Minibinder edits against an archaeal ABM domain-containing protein

The target was an ABM domain-containing protein from Archaea.

Target sequence: MVFATRSYSICSNNVGRRNDFSLNVIQEVIIVKSKKLYWMETVVCSARKGVDARLERMLEARQEMRRRCEGCIRAWVSRSIDNQPMFLLQAIYESEDAWRESSKKVSEELDSRDGGIETLLGGPPLVGIFGLDPKNLNLKGH

Starting minibinder sequence: MHEQEMVAKSEKEAKKLAKMYVPAAKILMQDPNLKFKISKKRSKDGERYLEVRAPGVRIRIFIER

Modelled complex:
């Protein structure tokens, strides 16, 4: 019997047990068409007063560098439309390694040159890492 | 569950961060209707922190001494 079972979460915490050691044993015994999950990083940054435009430009530069890294599928910045000084950074990677290497490159090549974004933020950003089913990148017909 | 920890230099700064994180967490979780509770707590080691809590969200802001 062949079945494919893959659990994933749209938030940073996955409490499902489909990713535990039992799933690994099942895949070794049963030929499973398991789906590779992409790694989606979501970051929410809140700007200090008066620095929105500068922060936005620095965030765009970081996402542009991420887009050029091997294994990064997409990267973009969105600004909140409700007049809060908040930015949403999203990036999709083929793997954890691609995510780690891209993050390292941004740190080494941009943060060292411009001092990083931390001084422009009202506080540490919120960061979530999510598994993304590749088919969901193709669902939006709008 | 989203969990995150950070440190603030004062209780005043921690309260400011907690207020900022409510809308930020709604964006991160993609749920504008989350109901948040902010409480002052201590760790088992006696460290003071503010907790920003909602279903699926726990952010702890430790207050430096």

All structures and effects on binding came from comparing computed models, and none was measured.

Round 1 tried Y21V, and the variant was predicted to bind far less avidly than the parent sequence (the best design so far, here the starting one). Y21, in the binder's first helix, had hydrogen-bonded to the backbone of target P124 and rested against target L126. With valine, the model could not place the binder reliably. A short side chain with no hydroxyl probably could not do either job, and the edit was dropped.

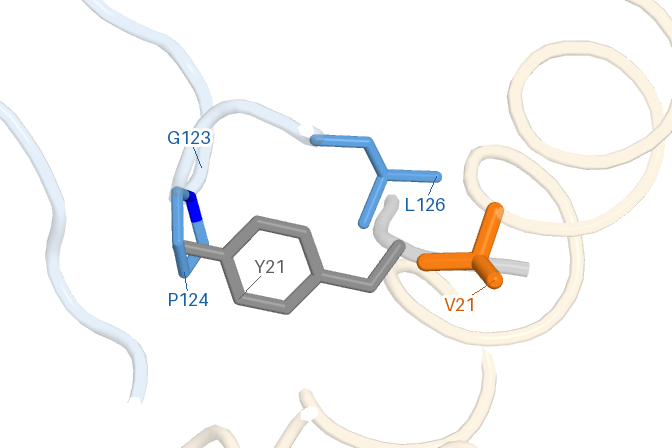
Y21V beside target G123, P124 and L126, with the old side chain gray, the new one orange and target residues blue, as in all close-ups. Dashes in these pictures mark polar contacts in a single prediction; a bond that most other predictions lack is treated as absent in the text.

Round 2 tried Q4A, which showed a large loss of predicted affinity in comparison to the parent sequence. From the binder's first strand, Q4 had lain against target L126 and hydrogen-bonded to the backbone of P125 and V127. The variant had no dependable binding mode, perhaps because alanine was too small to reach this stretch of the target. Q4 was retained.

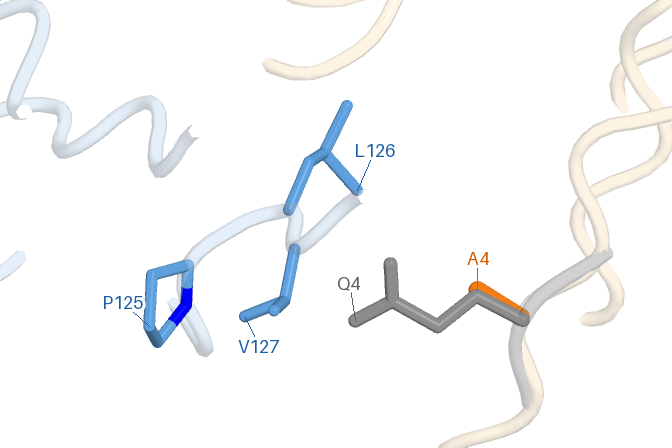
Q4A laid onto the earlier design's pose, near target P125, L126 and V127.

Round 3 tried M6F, and the bottom line was improved predicted binding. M6, also in the first strand, had contacted target P124. The binder shifted, and F6 covered both P124 and L126. A flat aromatic ring stacks well on proline and offers a broad nonpolar face to leucine, which probably explained the gain. M6F became part of the parent sequence.

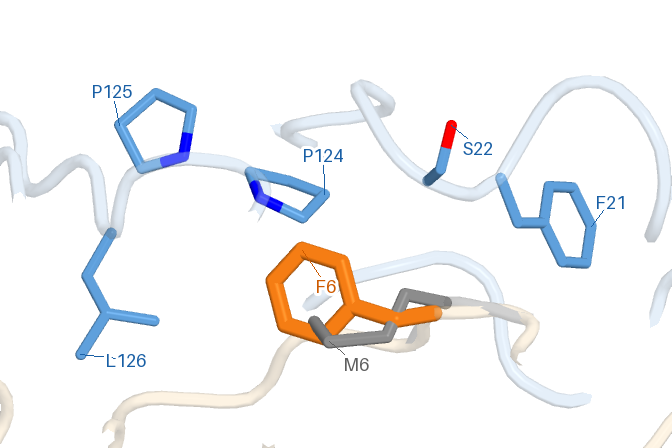
M6F near target P124, P125 and L126, with the old binder laid onto the new pose.

Round 4 tried A24I, and our calculations indicated that it strongly disfavored complex formation. Position 24, in the first helix, touched target V44 and L126 with either side chain, but isoleucine moved the binder. Along the helix, M20 lost target S46, P23 lost M86 and I27 lost L88. Binder H2 gained contacts with target G128 and F130 and a hydrogen bond to the I129 backbone, evidently without making up the difference. The extra bulk may have propped the helix away from the target's strands, so alanine stayed.

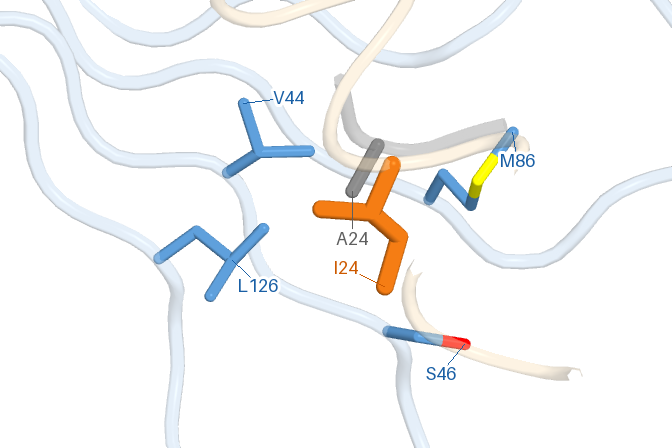
A24I beside target V44, S46, M86 and L126.

Round 5 tried I59K, and this variant was expected to bind much more weakly than the parent sequence. I59, in the binder's fourth strand, had nestled against target L126. With lysine there, no trustworthy arrangement of the complex emerged. Putting a charge into a nonpolar contact was a likely cause, although the binder's own packing might also have suffered. The edit was discarded.

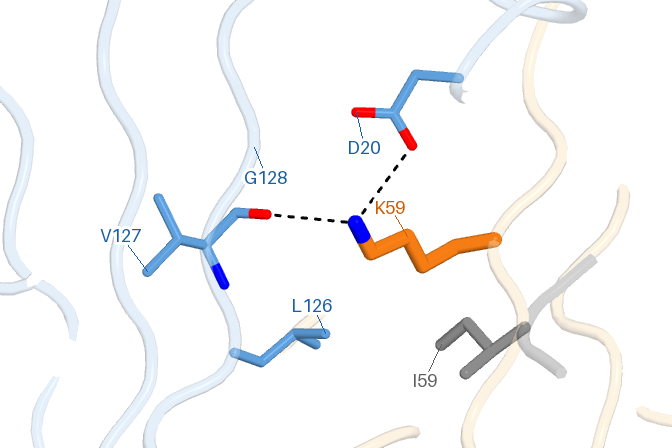
I59K near target L126, V127 and G128.

Round 6 tried F6A, and predicted affinity fell sharply relative to the parent sequence. Alanine removed the ring that had covered target P124 and L126, and the binder's position became uncertain. A methyl group presumably left too little surface to meet these residues. F6 was kept.

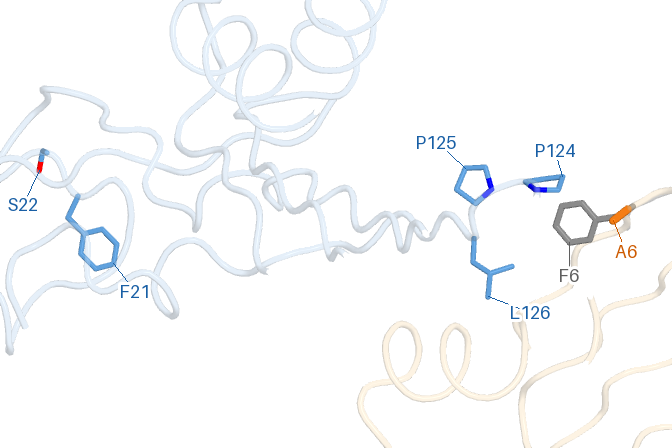
F6A near target P124, P125 and L126.

Round 7 tried M20T, and the upshot was poorer predicted binding. M20, in the first helix, had lain across target S46 and the loop glycines G122 and G123, whereas T20 made no lasting contact. In the shifted complex, binder H2 met target C11, binder Q4 met Y8, and the backbones of binder E3 and target S9 formed a hydrogen bond. Despite these additions, short, branched threonine seemed a poor substitute for methionine's long, flexible chain. It was not adopted.

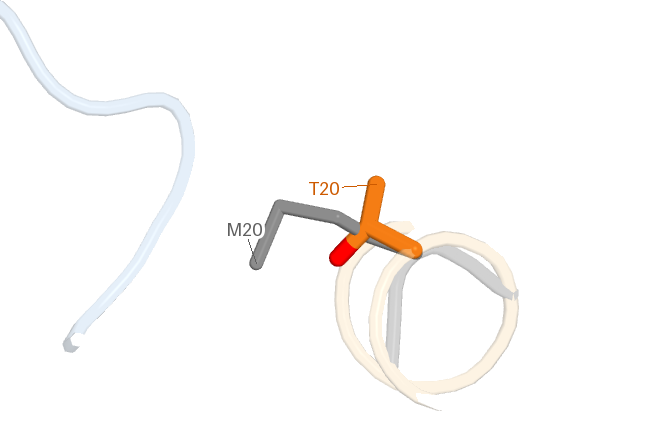
M20T with the old binder laid onto the new pose and no target residue close enough to be drawn.

Round 8 tried F6P, which the calculations found highly unfavorable to complex formation. Where F6 had rested on target P124 and L126, proline left the binder without a well-defined placement. Proline lacks both the reach of phenylalanine and a backbone NH for strand pairing, so it may have harmed the contact and the binder's first strand together. The parent sequence was unchanged.

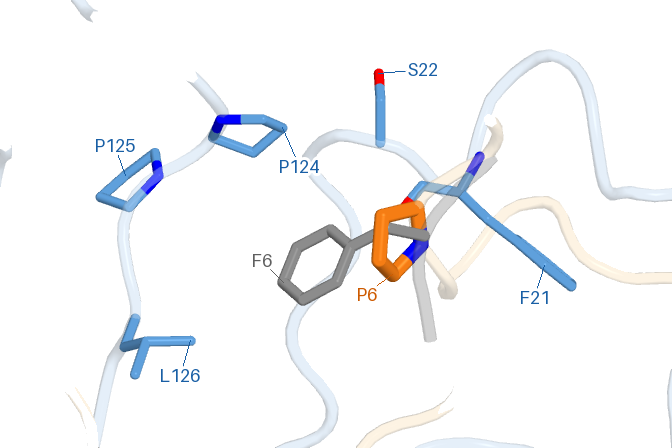
F6P laid onto the earlier design's pose, near target P124, P125 and L126.

Round 9 tried Y21L, and the variant was predicted to bind far less avidly than the parent sequence. As with valine, the model found no convincing way to seat the binder. Leucine could in principle supply nonpolar surface for target L126, but its side chain could not hydrogen-bond to the P124 backbone. This suggested that hydrophobicity alone was not enough at position 21, and tyrosine remained.

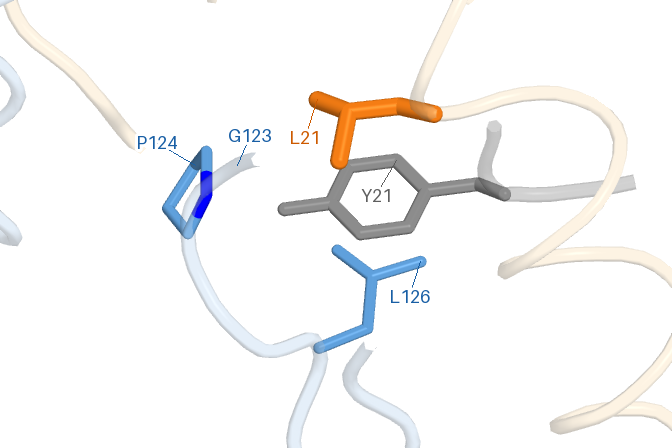
Y21L beside target G123, P124 and L126.

Round 10 tried M20N, which lost predicted affinity compared with the parent sequence. N20 kept none of methionine's contacts with target S46, G122 and G123. The binder moved, bringing its V7 and F62 against target R6 and forming a salt bridge from its E47 to the same arginine. Asparagine was probably too short and polar to cover the original patch, and the new contacts did not appear to compensate. The edit was set aside.

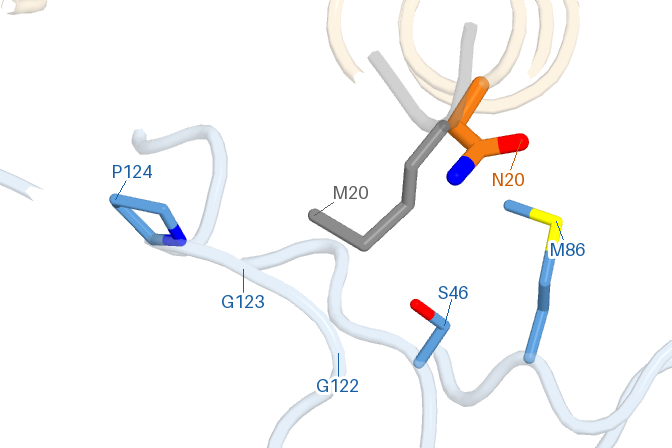
M20N near target S46, M86, G122 and G123.

Round 11 tried M20I, and the result was weaker predicted binding. In a shifted complex, I20 still touched target G122 but no longer reached S46 or G123. Isoleucine is nonpolar and close to methionine in size, so the loss pointed to shape: a chain that branches near the backbone probably could not span the same surface. M20 stayed.

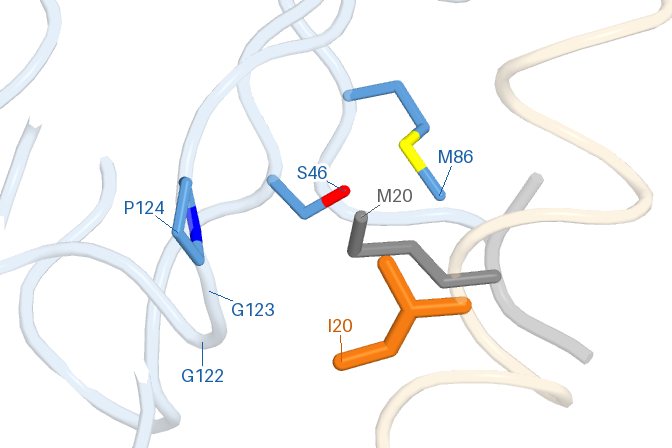
M20I near target S46, G122 and G123.

Round 12 tried L28F, and our calculations indicated that it favored complex formation. L28, in the first helix, had been touching target T42, V44 and V127. F28 kept these and added L126, G128 and F130, while the binder moved and its A24 lost contact with L126. The larger ring appeared to fill more of this mostly nonpolar strand surface, where G128, having no side chain, could leave it room and F130 offered an aromatic partner. L28F joined M6F in the parent sequence.

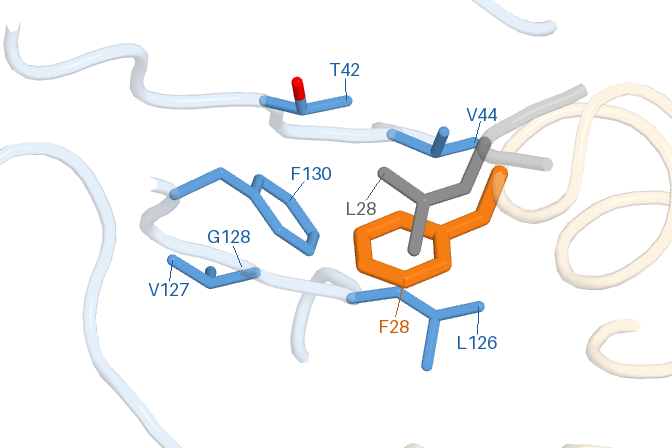
L28F among target T42, V44, L126, V127, G128 and F130.

Round 13 tried Y21W, and the variant was expected to bind much less tightly than the parent sequence. No reliable model of the complex was obtained. Tryptophan is aromatic and can donate a hydrogen bond, but it is wider than tyrosine and holds its donor in a different place. Together with valine and leucine, it suggested that tyrosine's particular geometry was needed to reach the target P124 backbone while lying against L126. The edit was rejected.

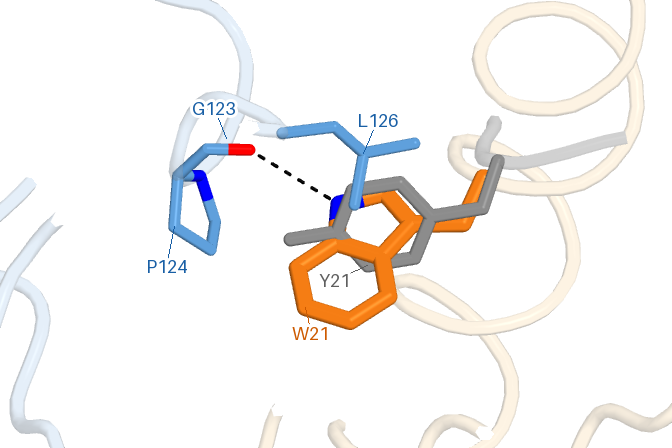
Y21W beside target G123, P124 and L126.

Round 14 tried L17W, which showed a gain in predicted affinity over the parent sequence. L17, in the first helix, had only grazed target G122 and G123. With a shift of the binder, W17 lay against G123 and P124 and hydrogen-bonded to the backbone of G122. Glycines leave their backbone accessible, which plausibly suited a broad, flat ring carrying an NH donor. L17W was carried forward alongside M6F and L28F.

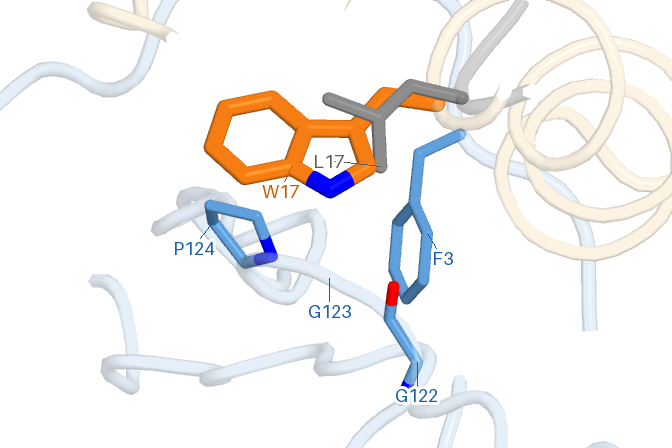
L17W beside target G122, G123 and P124.

Round 15 tried Q4F, and the bottom line was little change in predicted binding. By this stage Q4 touched target L126 and hydrogen-bonded to the V127 backbone. F4 kept the L126 contact but not the bond, and the binder shifted so that its H2 met target F130. Nonpolar contact may have offset the lost bond. Set beside Q4A, made on an earlier parent sequence, this suggested that reaching L126 mattered more than polarity. Q4 was left in place.

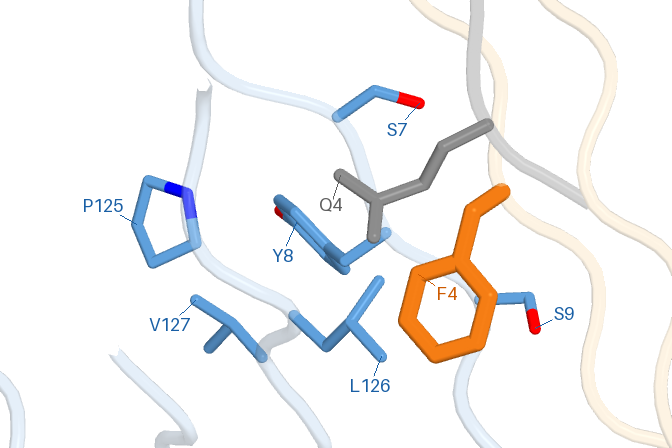
Q4F near target P125, L126 and V127.

Round 16 tried E3N, which was computed to be about neutral toward complex formation. Neither glutamate nor asparagine at this first-strand position made a persistent contact with the target, so the negative charge probably had little to contribute to the interface. The edit was not carried forward.

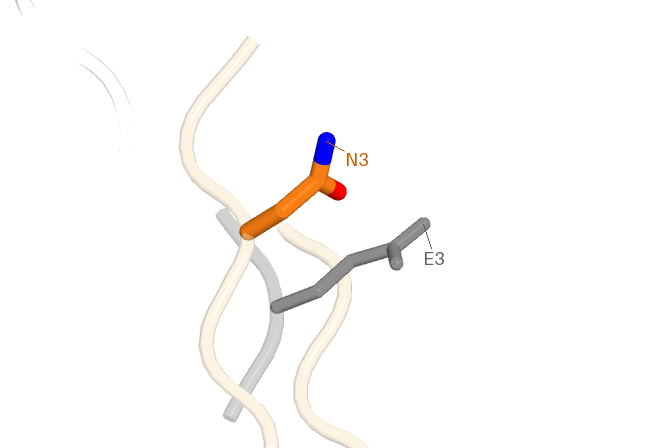
E3N, with no target residue close enough to be drawn.

Round 17 tried M20Y, and the variant was predicted to bind less avidly than the parent sequence. The binder shifted, and Y20 hydrogen-bonded to the backbone of target V44 and contacted C45, S46 and M86, but gave up G122 and G123. Every replacement tried here had lost some or all of the contact with those glycines, suggesting that methionine's value lay in bridging them and S46. A new hydrogen bond did not make up for that, and M20 was retained.

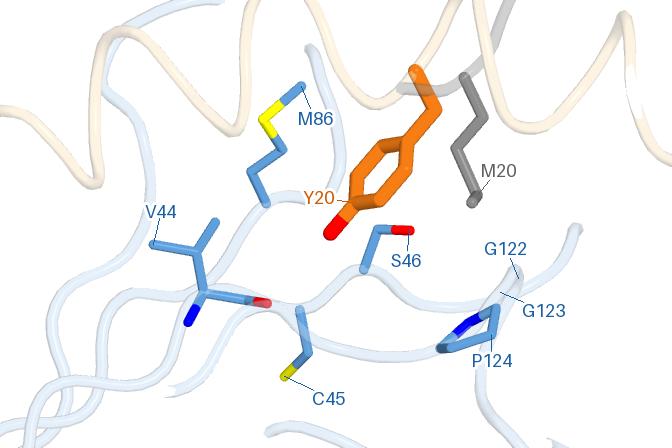
M20Y near target V44, C45, S46, M86, G122 and G123.

Round 18 tried F6K, and predicted affinity was lower than for the parent sequence. K6 still lay along target P124 and added a hydrogen bond to the P125 backbone, but lost L126. The binder also moved, bringing its H2 onto target F130. Lysine's long carbon chain may have done part of the ring's work, which would explain why it fared less badly than alanine or proline. Only phenylalanine had been seen to cover both P124 and L126, and it was kept.

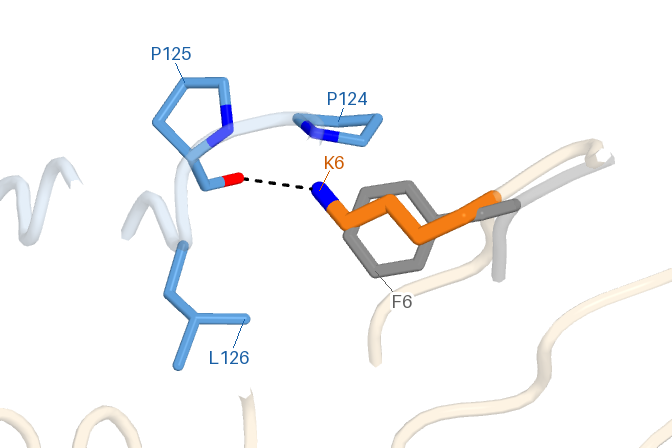
F6K beside target P124, P125 and L126.

Round 19 tried H2L, and in short, predicted binding was about the same. H2, at the start of the first strand, had only brushed target R6 and V127. After a shift of the binder, L2 was just as marginally in touch with target L126. The position probably sat too far toward the edge of the interface for a nonpolar side chain to help, and the edit was not kept.

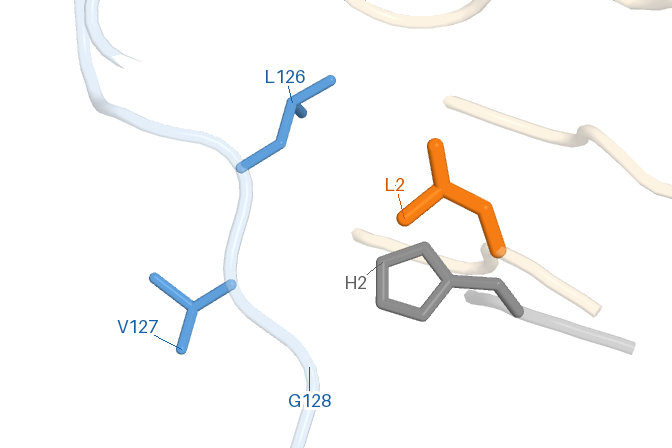
H2L near target L126, V127 and G128.

The best design overall carried M6F, L17W and L28F. It was predicted to bind far better than the starting design, and its interface was modelled with confidence.

Final minibinder sequence: MHEQEFVAKSEKEAKKWAKMYVPAAKIFMQDPNLKFKISKKRSKDGERYLEVRAPGVRIRIFIER

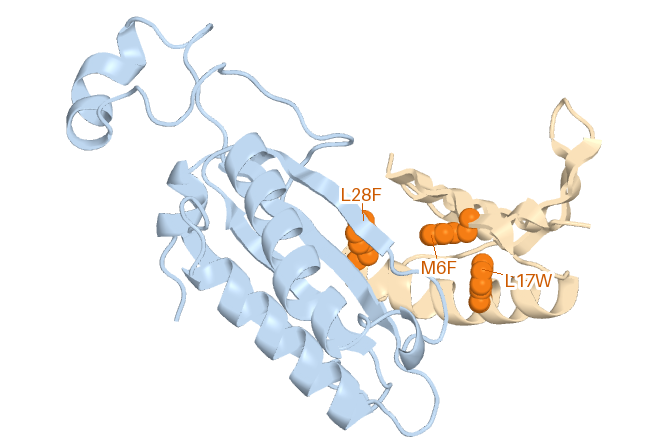
The final complex, with the target pale blue, the binder pale orange and the side chains that differ from the start shown as orange spheres.

The predictions favored a binder that covered the target's G122 to P125 loop, the following strand from L126 to F130, and the neighboring strand surface around T42, V44, S46, M86 and L88. Target L126 was the hub, contacted by binder Q4, F6, Y21, F28 and I59. Each gain came from an aromatic side chain that extended an existing contact: F6 over target P124 and L126, W17 along G122 to P124, and F28 across to G128 and F130.

Elsewhere on the binder, the models preferred tyrosine at 21 for its hydrogen bond to the target P124 backbone, flexible methionine at 20 against S46 and the glycines, small alanine at 24 and nonpolar isoleucine at 59. Position 4 seemed to need a side chain long enough to reach L126, with glutamine and phenylalanine about equal. Binder P23 and I27 contacted the patch around target M86 but were never varied, and the edits at 2 and 3 made little difference.

The predictions argued against shrinking positions 4 or 6, placing proline at 6 or lysine at 6 or 59, and crowding position 24. They also disfavored every replacement tried at 20 and 21, including aromatic ones. Large rings helped only at particular sites, and new hydrogen bonds or salt bridges did not rescue variants that had given up packing against the glycine loop or L126.